Interviewer: A loop tyrosine sits beside a strand and a helix at this site on a STAS/SEC14 domain-containing protein from unclassified Winogradskyella.

The target is: MTDSLHLYFCDITIFKNYFIVVMKEGTDITVGHSDVLFDISKTYFGGKQFVYISNRINSYSVNPNVYKKINEIENLAGFAVVSYGFKTSGNVKIEQLYFDKPIEVFDNINDAKEWAKSVVKNLT

The starting 83-residue minibinder is: MDLAERTRAVYERFFERGESPSSAELIELIQEYASARDRTPEERRAAEELVRQIRRAPNREKFLALAVRLLERGRLDALVPPD

Predicted starting complex, target first:
């Protein structure tokens, strides 16, 4: 069963084994925002493995410490970035410096969803 | 029992003992939170919107759990998009 959350800084669609986060245009994402995302993951997934899909429709900035905080989520199985040309063409290699979990880049949401399902399936 | 104590008790029932608060109990807590003298207009709007969402779907158990967690942390504002 899916659920949708409309937060002050993002919209989230939650599926069985992944959630899709769309940050709002022009937002500066800090550790406080990542703490809310942690609470959501804990509430909806508990200890079950899940994938974070960052759907980068909008332009926003992220404090690098946010990636460190997200990486600390024990049951995070992978991180997917959906990038749409130059608007969100941040260097994913920089994000990789902060993650010891699988990270992949896609140009469409459907490929990211399929990857997320595969990552979680391979861990069961 | 004041609001902080009631909120903590509901949080403990849900997250430590595995019980669910009723939607009516949670609505009451949220409305009391919104009535506190030092709430910003944004916090009041967040509380009002959250009550509407709970009333529309009182069996949305994961959402109720999230609301309790955010209420206990003082972060109900997280659940309201800007106007």
């Amino acid at each position: 069963m899916t659920d949708s959350l409309h937060l002050y800084f993002c919209d989230i669609t939650i599926f069985k084994n992944y959630f899709i986060v769309v940050m709002k245009e022009g937002t500066d994402i800090t550790v406080g925002h990542s703490d809310v995302l942690f609470d959501i993951s804990k509430t909806y997934f508990g200890g079950k493995q899940f994938v974070y899909i960052s759907n980068r429709i909008n332009s926003y900035s992220v404090n690098p410490n946010v990636y460190k905080k997200i990486n600390e989520i024990e049951n995070l199985a992978g991180f997917a970035v959906v990038s749409y040309g130059f608007k969100t063409s941040g260097n994913v290699k920089i994000e990789q410096l902060y993650f010891d979990k699988p990270i992949e880049v896609f140009d469409n949401i459907n490929d990211a969803k399929e990857w997320a399902k595969s990552v979680v399936k391979n861990l069961t | 029992m004041d609001l902080a104590e009631r909120t903590r008790a509901v949080y403990e029932r849900f997250f430590e003992r595995g019980e669910s608060p009723s939607s009516a109990e949670l609505i009451e807590l949220i409305q009391e939170y919104a009535s506190a003298r030092d709430r910003t207009p944004e916090e009041r709007r967040a509380a009002e919107e959250l009550v509407r969402q709970i009333r529309r779907a009182p069996n949305r158990e994961k959402f109720l759990a999230l609301a309790v967690r955010l209420l206990e942390r003082g972060r109900l504002d997280a659940l309201v998009p800007p106007d």

How do they meet?

Designer: Every structure and outcome here is predicted, not measured. That tyrosine, target Y8, shares a backbone hydrogen bond with binder A78. The binder's fourth helix lies across target L5, D39, I40, T43 and Y44.

Interviewer: Rate S20→Q + R69→N + P81→A as a modification to binding.

Designer: Very harmful, most likely, with no reliable pose. Binder R69 rests on target D39 and hydrogen-bonds to T43, which the shorter asparagine may not reach. Binder S20 and P81 make little or no contact, but their edits could also matter.

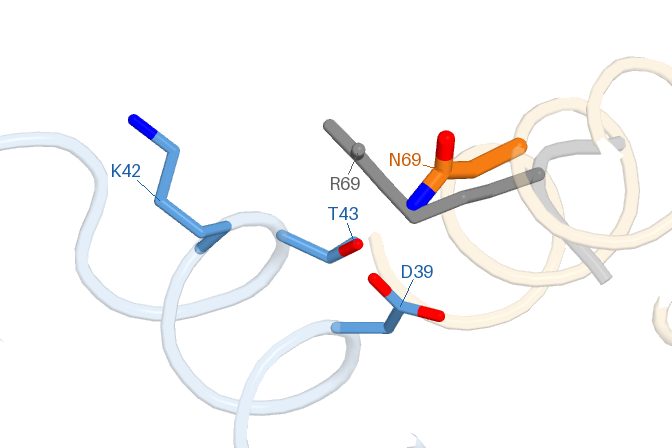
R69→N near target D39, K42 and T43, with the old side chain gray, the new one orange and target residues blue. Each close-up shows one of several predicted models, with close polar atoms joined by dashes; the text follows the consensus of the predictions, so the two can differ.

Interviewer: Does A9→E + F63→H + L79→F render the binder less effective?

Designer: Yes, far less effective in the prediction, and its placement becomes uncertain. Binder F63 covers target L5, which may suit polar histidine poorly. Binder L79 only grazes the target and A9 has no stable contact, though no edit is isolated.

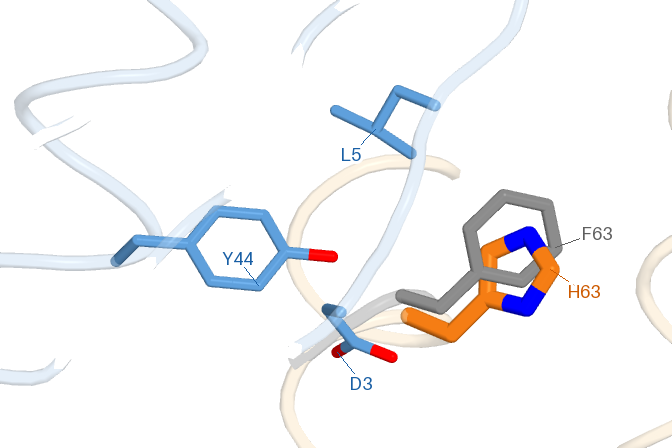
F63→H near target D3, L5 and Y44.

Interviewer: If R60→M + L66→N + D77→Y were made, would binding suffer?

Designer: Yes, predicted binding would suffer badly, with no dependable pose. Methionine cannot keep binder R60's salt bridge to target D3, and asparagine puts a polar group where L66 meets target L5, I40 and T43. Either could hurt.

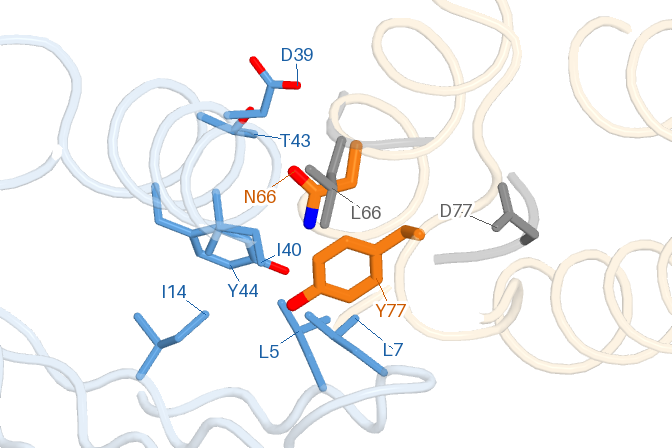
L66→N + D77→Y laid onto the earlier pose, near target L5, I40, T43 and Y44.

Interviewer: Evaluate R69→N + R75→S + V80→F against the running best.

Designer: It probably underperforms the starting design by far, finding no convincing placement. Both arginines give way to shorter residues, plausibly costing their hydrogen bonds to target T43 and Y8.

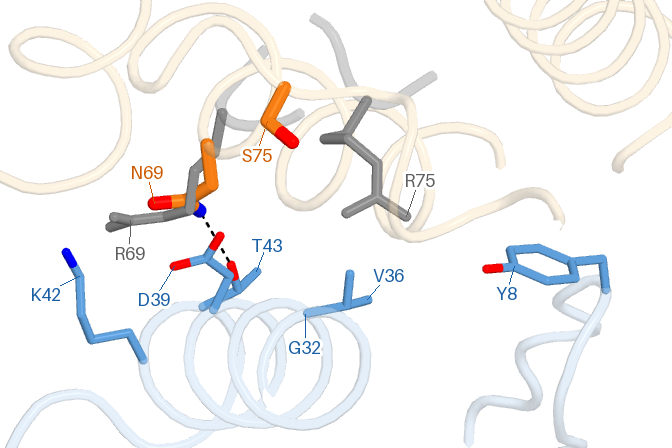
R69→N + R75→S near target Y8, D39 and T43.

Interviewer: How would you rate L66→M + R69→E + A78→V?

Designer: Very harmful, most likely, and the pose is unresolved. Glutamate could repel target D39, valine could crowd target Y8 and V36, and methionine reshapes a central hydrophobic contact. Their effects cannot be separated.

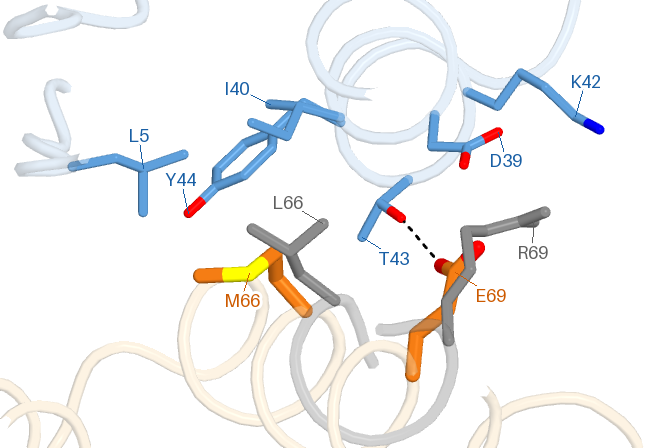
L66→M + R69→E near target L5, D39, I40 and T43.

Interviewer: Does E42→R make the binder less effective?

Designer: No, it is predicted to be far more effective, and becomes the running best. Binder E42, in the third helix, has no lasting contact, while arginine just brushes target Y8. Elsewhere, binder F15, F63 and R75 gain contacts with target T43, Y44 and D39, respectively, while R69 loses its hydrogen bond and R73 its salt bridge. A charge reversal may suit this acidic site, but the direct contact hardly explains the gain.

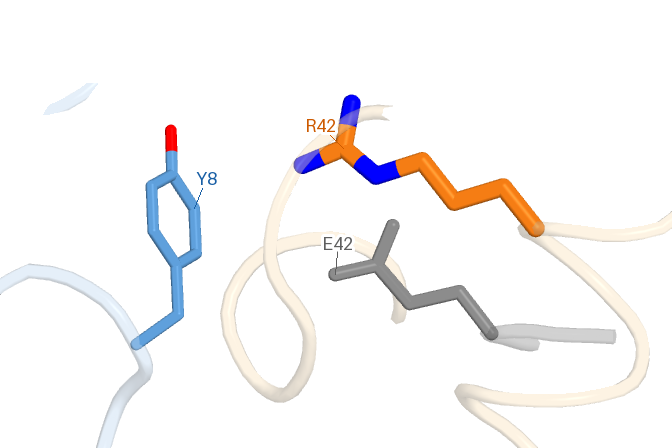
E42→R near target Y8.

Interviewer: With R60→I + R75→M + L79→H, would binding suffer?

Designer: Yes, modelled binding would suffer severely, leaving no trustworthy pose. Binder R60 and R75 form salt bridges with target D3 and D39, which neither uncharged replacement can supply. That may contribute, as may the polar residue at 79.

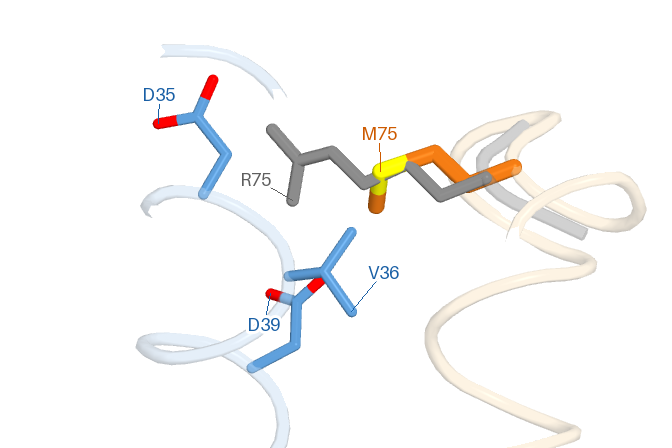
R75→M laid onto the earlier pose, near target D35, V36 and D39.

Interviewer: Evaluate E32→D + R75→H + V80→A.

Designer: It probably outperforms the running best, and all three edits carry forward. Binder H75 hydrogen-bonds to target D39 in place of arginine's salt bridge. Binder R69 trades a bridge to D39 for its earlier bond to target T43, R73 regains its bridge, and L79 settles on target L7, although F15 loses its contact. Binder positions 32 and 80 still make little or no contact.

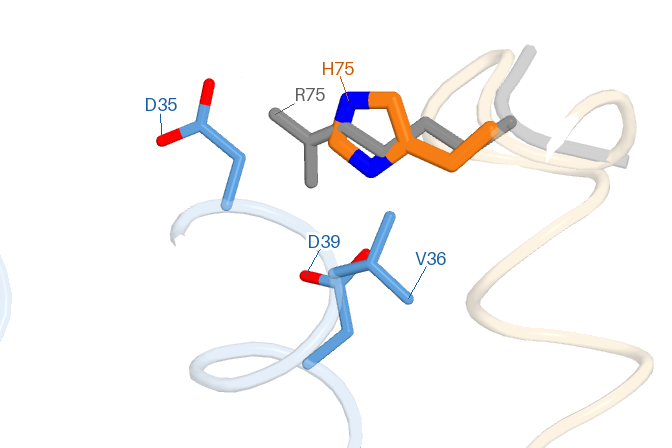
R75→H near target D35, V36 and D39.

Interviewer: Rate R73→N + L79→W + A80→W.

Designer: Neutral, most likely, so it is not kept. Binder N73 replaces the salt bridge to target D39 with a hydrogen bond, W79 reaches target H6 as well as L7, and W80 merely skims Y8. Gains and losses may cancel.

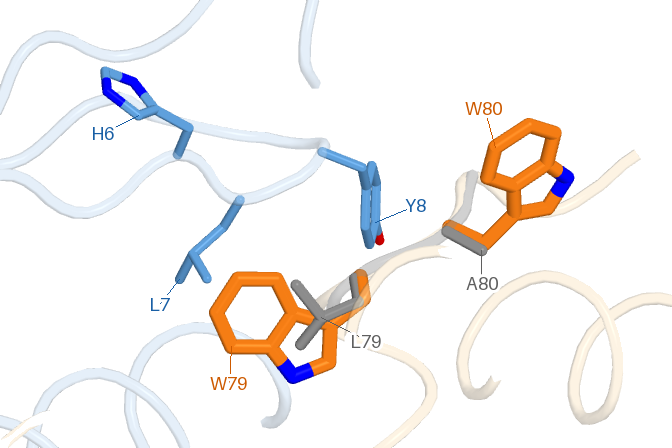
L79→W + A80→W near target H6, L7 and Y8.

Interviewer: Does F63→K render the binder less effective?

Designer: Yes, it is expected to be less effective. Lysine still touches target L5 and adds a salt bridge to D3 and a hydrogen bond to S4's backbone. However, the backbone bond to target Y44 disappears, and binder R60 loses its own bond to S4. Lysine may be competing with R60 while sacrificing the aromatic ring's fit.

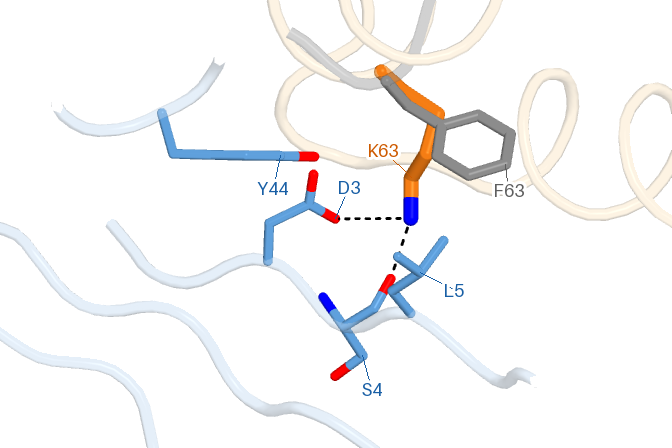
F63→K near target D3, S4, L5 and Y44.

Interviewer: If H75→R were made, would binding suffer?

Designer: Yes, predicted binding would suffer greatly. Arginine bridges target D35 and D39, yet binder Q53, F63 and A78 lose backbone-involving hydrogen bonds to target H6, Y44 and Y8. The longer side chain may shift the whole binder. This reversal isolates histidine's value, and shows that extra salt bridges need not help.

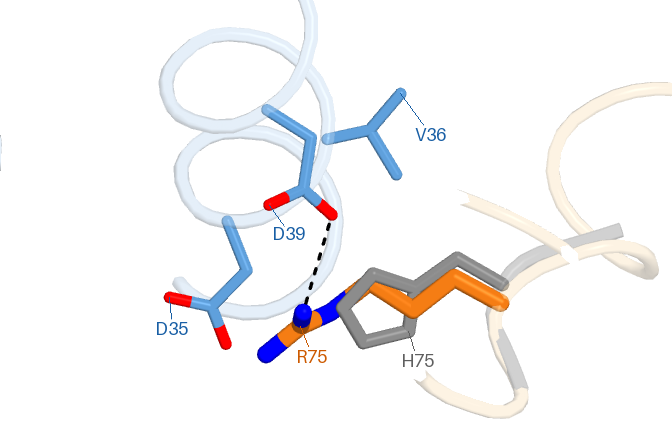
H75→R near target D35, V36 and D39.

Interviewer: How does L70→Y compare with the running best?

Designer: It probably underperforms by a wide margin. Tyrosine keeps leucine's contact with target D39 and adds a hydrogen bond, but binder K62 loses its bond to target T43, and L66 leaves target L5 and Y44. The ring's bulk may pry the helix away.

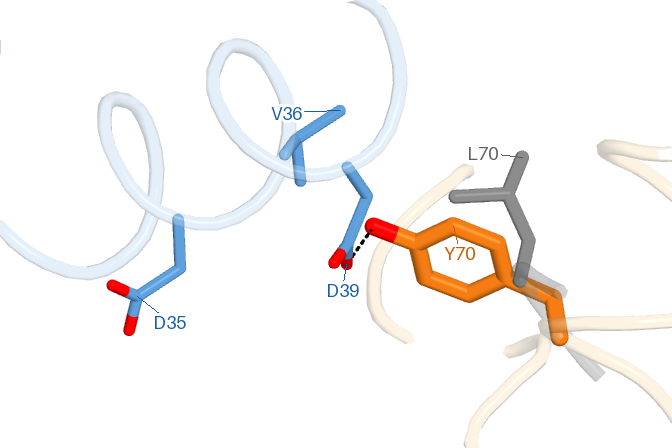
L70→Y near target D35, V36 and D39.

Interviewer: Rate K62→Y + A78→I + L79→V.

Designer: Very harmful, most likely. Binder I78 touches target F9, G32, H33 and V36 but gives up the backbone bond to Y8. Binder Y62 lacks lysine's bond to target T43, and V79 slips off target L7. The added packing seems unable to repay these losses.

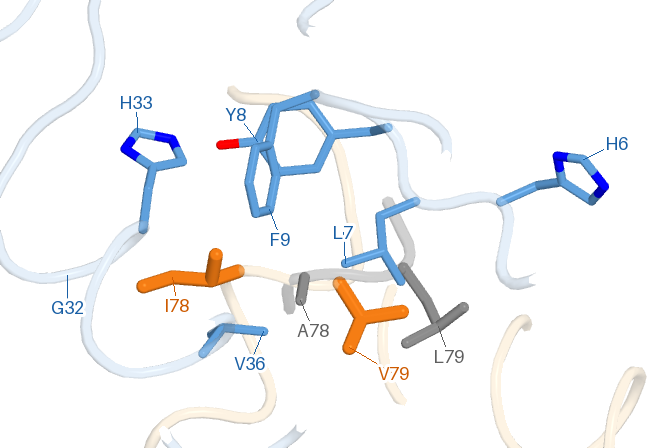
A78→I + L79→V near target L7, Y8, F9 and V36.

Interviewer: Does F14→V + D77→S + L79→F leave the binder less effective?

Designer: No, it is computed to be more effective, and takes over as the running best. Binder F79 keeps leucine's contact with target L7, A78 joins it there, and F15 returns to target T43. Binder position 14 stays off the interface, and 77 still grazes target Y8. Closer packing or less negative charge could help, but no single edit earns the credit.

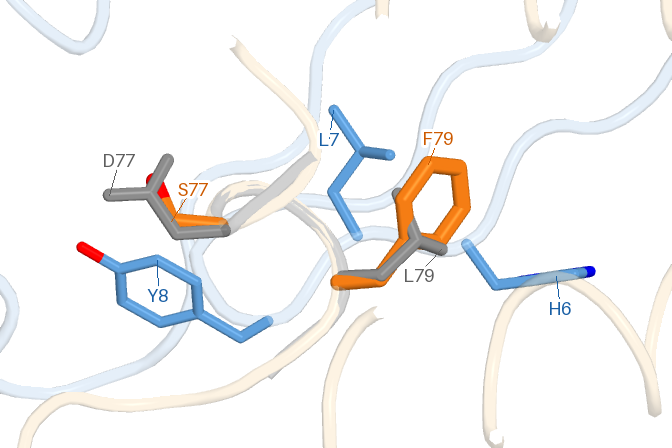
L79→F + D77→S near target H6, L7 and Y8.

Interviewer: Would binding suffer with F15→L + R69→E + F79→Y?

Designer: No, it is predicted to hold steady, and the running best stays. Binder E69 loses the bond to target T43 and sits near the like-charged D39, but pairs with target K42, perhaps in compensation. Binder R73 loses its bridge, Y11 gains a bond to target K42, L15 scarcely reaches target T43, and Y79 remains on target L7.

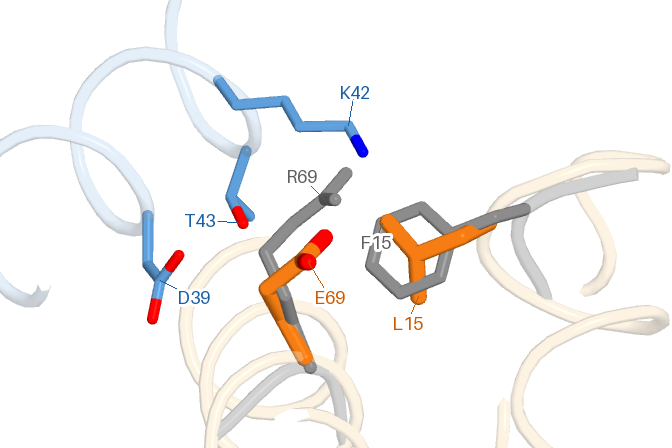
R69→E + F15→L near target D39, K42 and T43.

Interviewer: Evaluate L66→Y against the running best.

Designer: It probably underperforms. Tyrosine retains target L5, I40 and T43 but exchanges Y44 for D39, while binder F15 and R69 lose packing against the target helix. The space appears better sized for leucine.

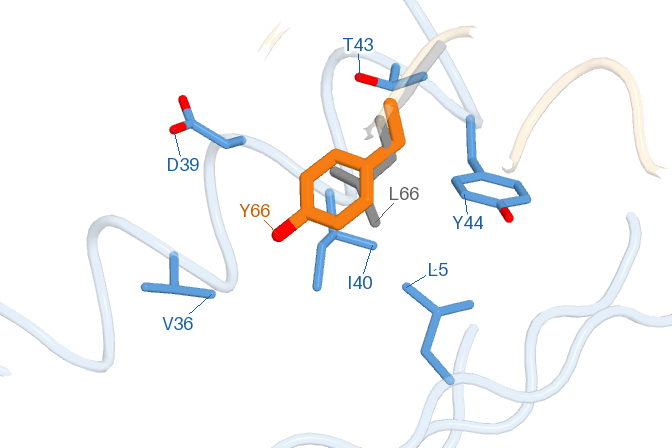
L66→Y near target L5, D39, I40, T43 and Y44.

Interviewer: Which design is best overall?

Designer: The one carrying F14→V + E32→D + E42→R + R75→H + D77→S + L79→F + V80→A. It has a confidently modelled interface and is predicted to bind far better than the start.

Its sequence is: MDLAERTRAVYERVFERGESPSSAELIELIQDYASARDRTPRERRAAEELVRQIRRAPNREKFLALAVRLLERGHLSAFAPPD

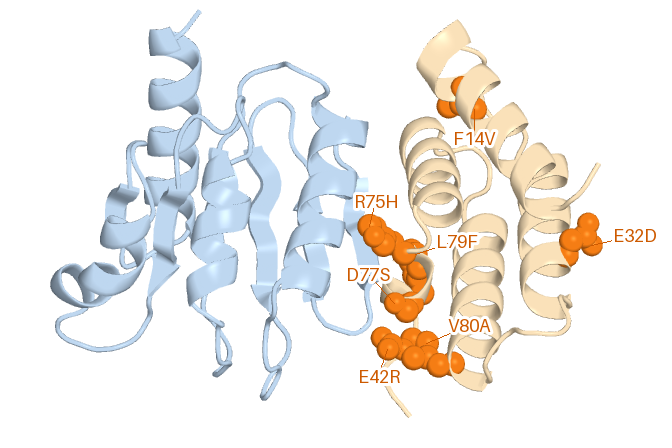
The final complex, with the target pale blue, the binder pale orange and side chains that differ from the start as orange spheres.

Interviewer: What does this target want from a binder?

Designer: The predictions favor a closely fitted fourth helix, with phenylalanine at binder 63 against target L5, leucine at 66 among target L5, I40, T43 and Y44, and leucine at 70 beside target D39. They also favor arginine over glutamate at binder 42, and histidine over arginine at 75.

Support for other positions comes only from combined edits. The favored design places binder R60 at target D3, K62 at target T43, a small A78 at target Y8's backbone, and a large hydrophobic residue at 79 on target L7. Binder 69 and 73 tolerate other polar residues in some combinations.

The predictions disfavor lysine at 63, tyrosine at 66 or 70, and, more broadly, a new local contact gained at the expense of backbone hydrogen bonds across the interface.